A minibinder against a Methanosarcinales Panacea domain protein

The binder covers a surface of helices and loops on the antitoxin SocA-like Panacea domain-containing protein from Methanosarcinales. Exposed aromatic and aliphatic side chains lie there among serines and charged residues. The binder itself is a helical miniprotein of 91 residues. All structures and outcomes here are computed predictions, plausible but untested by experiment.

Target sequence: MTQKEVLCKVLDVIGLGKPNMSQFDRRIQYQKIIYLLQSSGISLGYGFNWYIKGPYSSPLAHVLYEIDDAVYEENKNLVFIDNERIVKELNDFRNKLGDDINNVNYLEVLASLHYINKANFSGKGRFPDLRRRLLEAKPVLNEIDNIESLIKKAYDHLSKFN

Starting binder sequence: MYNVSGEKIYKEAKKLSLEEVEKRMKILYDALGDQIKKILKSKKKEDLEFLEYLERLLAILIDVFYVKKGRDLSDDEIEEIMESIKKKVKS

Each candidate is made from the best design so far, called the parent, and compared with it. Mutations are always in the binder.

The first candidate is Asp72Glu, at a loop aspartate that rests against the target's Pro59. Predicted affinity improves on the starting design, and this candidate becomes the parent. Glutamate keeps the charge and the proline contact, while the binder's Leu73 leaves the target's Tyr51. The longer side chain may fit more comfortably, but the contacts do not explain the gain.

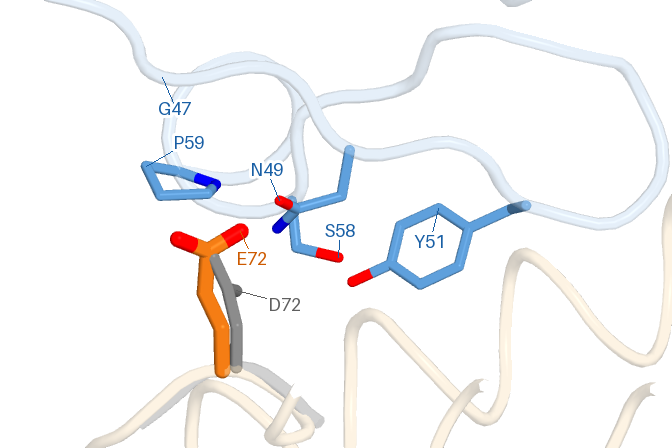
Asp72Glu, with the old side chain in gray, the new one in orange, and target residues including Tyr51, Ser58 and Pro59 in blue. Dashes in these pictures mark polar contacts in a single prediction; the text follows the consensus of the predictions, so the two can differ.

Gly6Ile changes a glycine in helix 1 that makes a backbone-to-backbone hydrogen bond with the target's Ser22. With this mutation present, the binder's hold is predicted to loosen greatly, so the parent stays. No reliable bound arrangement emerges. Backbones this close probably leave no room for a branched side chain.

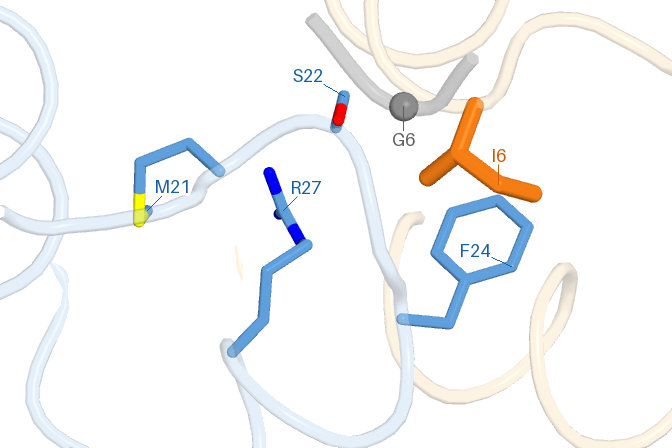
Gly6Ile overlaid on the parent's pose, beside the target's Met21, Ser22, Phe24 and Arg27.

Ser5Asp alters the adjacent loop residue, which only grazes the target's Ser22. It appears beneficial to predicted binding and is carried forward. Asp5 lies against Ser22 and hydrogen-bonds to it, and the binder's Val4 reaches the target's Phe24. A carboxylate is a good hydrogen-bond acceptor and may help anchor this loop.

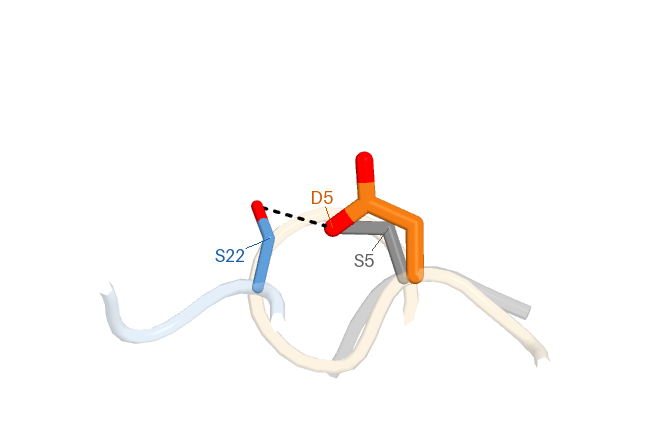
Ser5Asp beside the target's Ser22.

Tyr10Ile replaces a helix 1 ring that leans on the target's Tyr65. Predicted affinity declines steeply from the parent, and the mutation is dropped. Isoleucine still touches Tyr65 and the binder's Leu73 regains the target's Tyr51, but the new contacts of Val4 and Asp5 disappear. The broad ring may be what positions the binder's N-terminal segment.

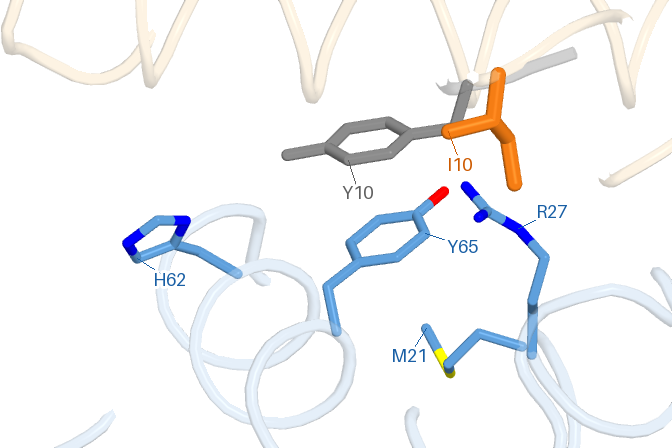
Tyr10Ile with the target's Met21, Arg27, His62 and Tyr65.

Gly6Ile + Lys43Gly changes both the glycine bonded to the target's Ser22 and a loop lysine that forms a salt bridge with the target's Glu143. With both present, the hold is expected to be far looser, and neither is kept. The model cannot place the binder with confidence. Gly6Ile did this alone, so the effect of losing the salt bridge is unknown.

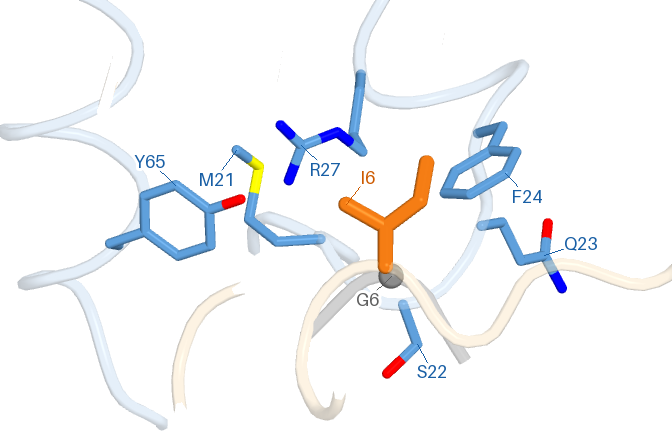
Gly6Ile laid onto the parent's pose, near the target's Met21, Ser22, Gln23 and Phe24.

Leu32Gln + Leu40Ile alters two helix 2 leucines, the first brushing the target's Ile52 and the second resting on its Pro139. The pair appears highly detrimental to modelled binding and is discarded. There is no dependable pose to inspect. A polar glutamine might disturb the binder's hydrophobic packing, or the beta-branched isoleucine might fit the helix poorly, but the two effects cannot be separated.

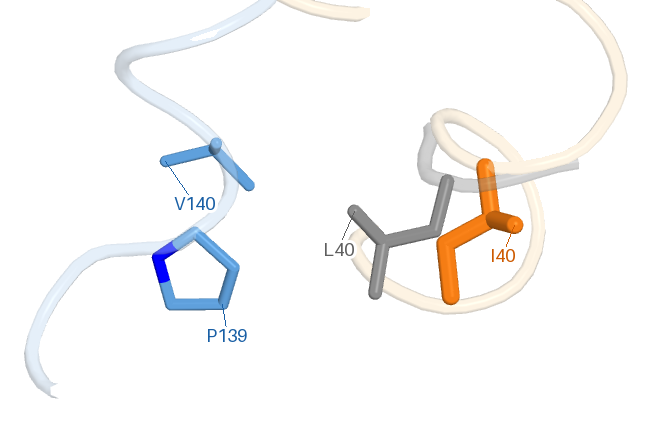
Leu40Ile superimposed on the parent's pose, with the target's Pro139 and Val140.

Tyr66Val replaces a helix 3 tyrosine that spans the target's Ser58, Pro59 and His62. Computed affinity falls far below that of the parent, which stays. Valine reaches only Ser58. The binder's Asp5 and Glu7 also stop packing against the target's Ser22, although Leu73 returns to the target's Tyr51. A short side chain seems unable to cover this patch as the ring does.

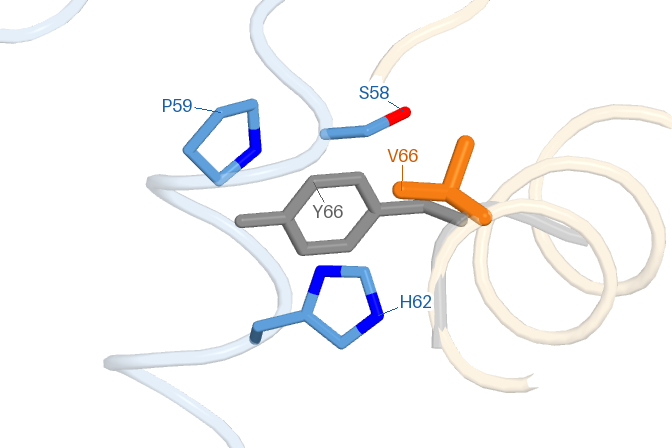
Tyr66Val facing the target's Ser58, Pro59 and His62.

Tyr10Val + Asp63Tyr changes the ring on the target's Tyr65 together with a helix 3 aspartate. In the starting design, that aspartate forms a salt bridge with the target's Arg27 and hydrogen bonds with its Tyr56 and Ser58. Given both mutations, the predicted hold weakens sharply, and they are set aside. The binder's placement becomes uncertain. Losing the ring at position 10 and crowding a polar site at position 63 are both plausible causes.

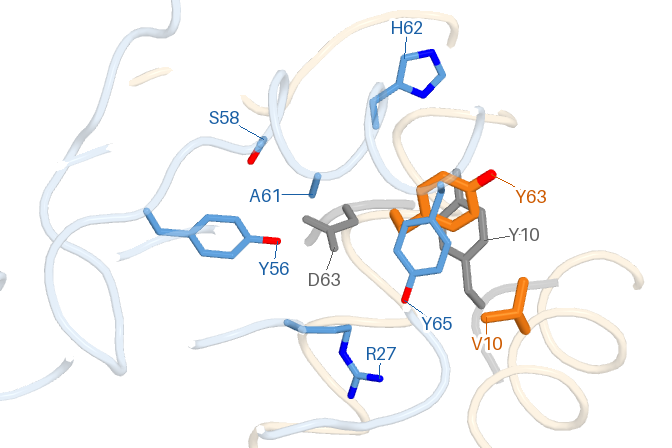
Tyr10Val + Asp63Tyr among the target's Arg27, Tyr56, Ser58 and Tyr65.

Glu7Val changes a helix 1 glutamate that touches the target's Ser22 and shares a backbone hydrogen bond with its Met21. The mutation appears favorable for computed binding and joins the parent. Valine packs against both Met21 and Ser22, while the binder's Asp5 loses its packing on Ser22 but keeps the hydrogen bond. A compact nonpolar group probably suits the greasy methionine better than a charge does.

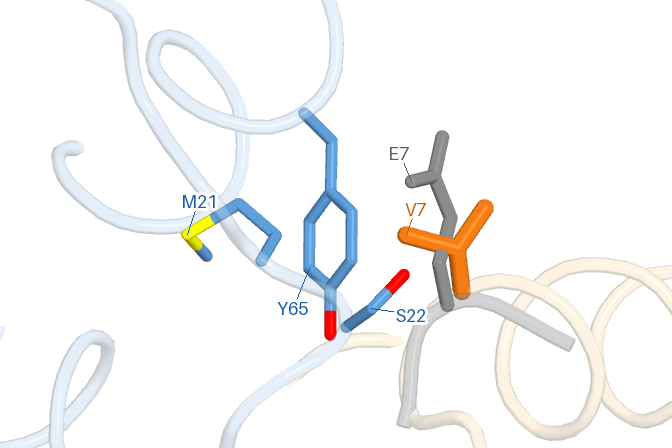
Glu7Val with the target's Met21, Ser22 and Tyr65.

Leu32Ile + Arg56Asn changes the helix 2 leucine near the target's Ile52 and a helix 3 arginine that lies on the target's Phe24 and pairs with its Asp25. Predicted affinity shows a large improvement over the parent, and both are carried forward. Ile32 still only skims Ile52. Asn56 gives up the salt bridge, keeps Phe24 and hydrogen-bonds to the target's Arg27.

Elsewhere, the binder's Glu55 gains the target's Phe24, Glu72 bonds to the backbone of the target's Ser58, and Leu73 meets the target's Tyr51. The binder's Ile60 leaves Phe24, and its Asp63 loses the salt bridge to Arg27. Replacing a positive charge near Arg27 with a small hydrogen-bonding partner may let the helix settle better, though neither mutation is tested alone.

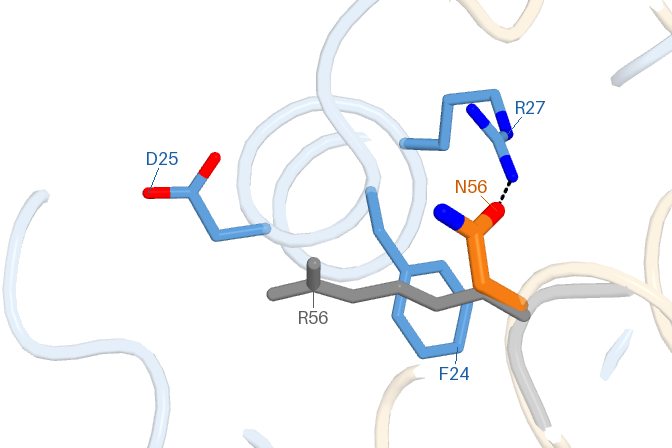
Arg56Asn beside the target's Phe24, Asp25 and Arg27.

Asn56Trp replaces that asparagine, which contacts the target's Phe24 and Arg27. With tryptophan there, the hold is predicted to loosen, so asparagine stays. The ring touches the target's Phe24, Arg27, Ile28 and Tyr56, but the hydrogen bond to Arg27 is gone. So are the links from the binder's Glu55 and Glu72 to the target's Phe24 and Ser58, respectively. Wider contact apparently does not repay the loss of well-placed polar bonds.

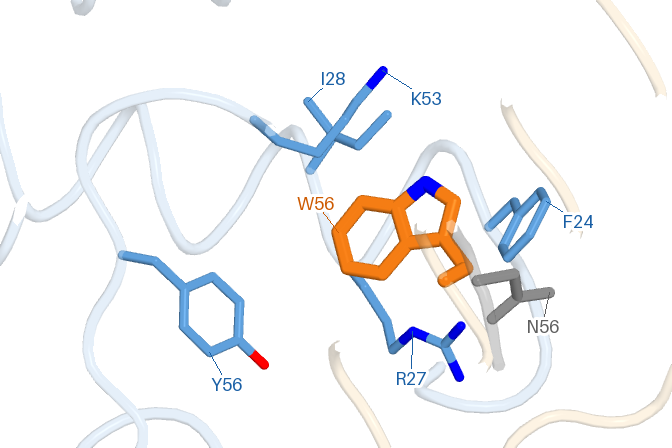
Asn56Trp with the target's Phe24, Arg27, Ile28 and Tyr56.

Glu55Tyr changes a helix 3 glutamate that sits against the target's Phe24, Ile52 and Lys53, forming a salt bridge with the lysine. It appears inconsequential for predicted binding, and the parent is retained. Tyrosine touches the same residues, while the binder's Glu52 takes up a salt bridge with Lys53, which may compensate for the lost one.

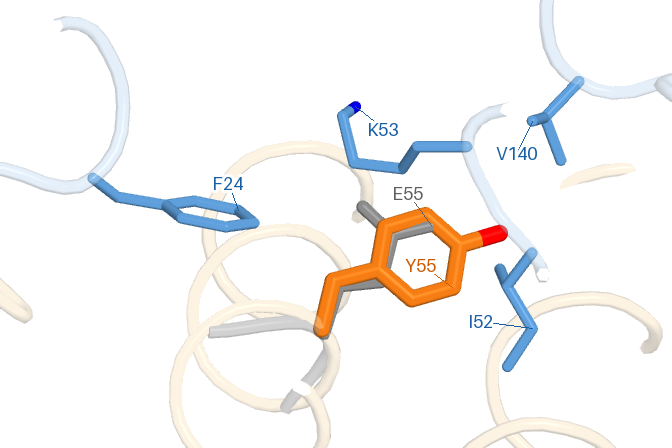
Glu55Tyr near the target's Phe24, Ile52 and Lys53.

Tyr66Ser returns to the ring covering the target's Ser58, Pro59 and His62. Modelled affinity declines from the parent, and tyrosine stays. Serine scarcely reaches Ser58. The binder's Val4 and Ile9 pick up the target's Phe24, but Asn56 loses its bond to the target's Arg27. As with valine, the likely cost is leaving the patch uncovered.

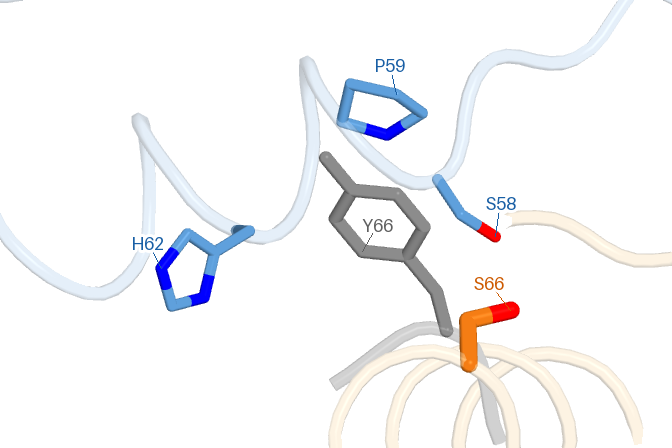
Tyr66Ser opposite the target's Ser58, Pro59 and His62.

Val67Leu lengthens a helix 3 side chain that touches the target's His62. With leucine present, the expected hold is about the same, and the parent stands. Despite its size, leucine makes only glancing contact with His62, which suggests that this contact contributes little.

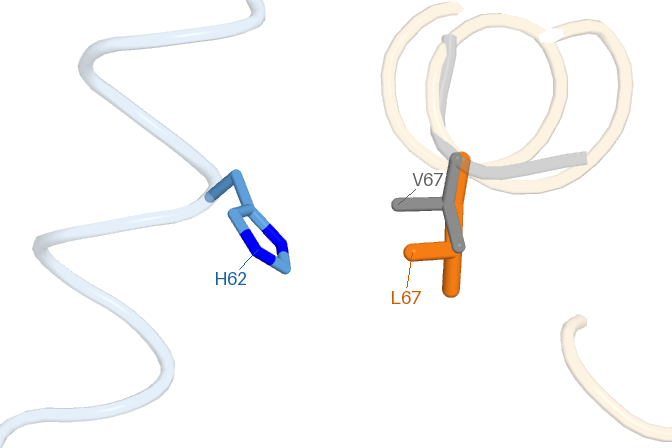
Val67Leu beside the target's His62.

Asp5Leu + Ile62Gln changes the loop aspartate bonded to the target's Ser22 and a helix 3 isoleucine resting on the target's Tyr51. The pair appears severely detrimental to predicted binding and is not kept. The model finds no trustworthy pose. Leucine's side chain cannot hydrogen-bond, and glutamine puts a polar group into a hydrophobic contact, so either or both could be responsible.

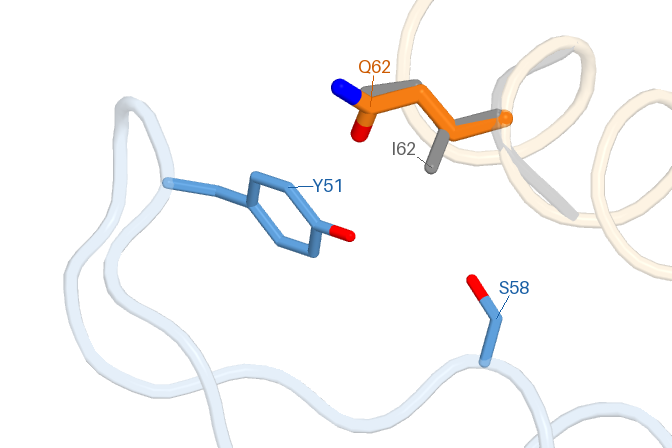
Ile62Gln overlaid on the parent's pose, with the target's Tyr51 and Ser58.

Met82Trp replaces a helix 4 methionine lying on the target's Tyr51 and Ile52. Predicted affinity shows no real departure from the parent, so methionine stays. Tryptophan keeps both contacts, touches the target's Trp50 and hydrogen-bonds to its backbone. The contacts do not explain why these additions bring no gain.

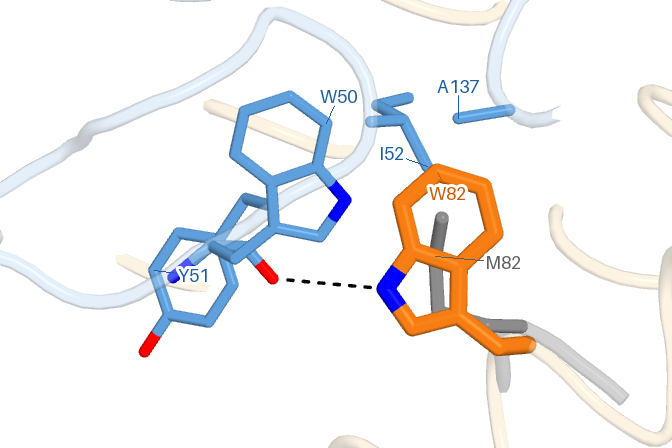
Met82Trp with the target's Trp50, Tyr51 and Ile52.

The best design overall carries Ser5Asp + Glu7Val + Leu32Ile + Arg56Asn + Asp72Glu. It is predicted to bind far better than the start, and its interface is modelled with confidence.

Final binder sequence: MYNVDGVKIYKEAKKLSLEEVEKRMKILYDAIGDQIKKILKSKKKEDLEFLEYLENLLAILIDVFYVKKGRELSDDEIEEIMESIKKKVKS

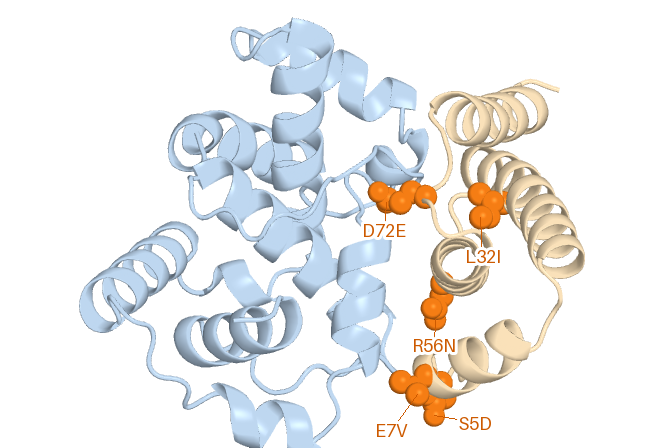
The whole final complex, with the target in pale blue, the binder in pale orange and side chains that differ from the start as orange spheres.

Around the target's Met21 and Ser22, the predictions favor a close approach by the binder: a hydrogen-bond acceptor such as aspartate at position 5, glycine at 6 and a compact hydrophobic residue at 7. They favor tyrosine rings at binder positions 10 and 66, the first against the target's Tyr65 and the second across its Ser58, Pro59 and His62. The preferred design also places a small amide at 56 for the target's Arg27, introduced together with isoleucine at 32, and glutamate at 72 beside the target's Pro59.

That design retains Asp63 for the target's Tyr56 and Ser58, and hydrophobic Leu40 and Ile62 for the target's Pro139 and Tyr51, although the evidence for these comes only from paired mutations. Binder positions 55, 67 and 82 accept the larger residues tried without benefit. The predictions argue against adding bulk at 6 or 56 and against shrinking the rings at 10 or 66, and, less certainly, against making 32 or 62 polar.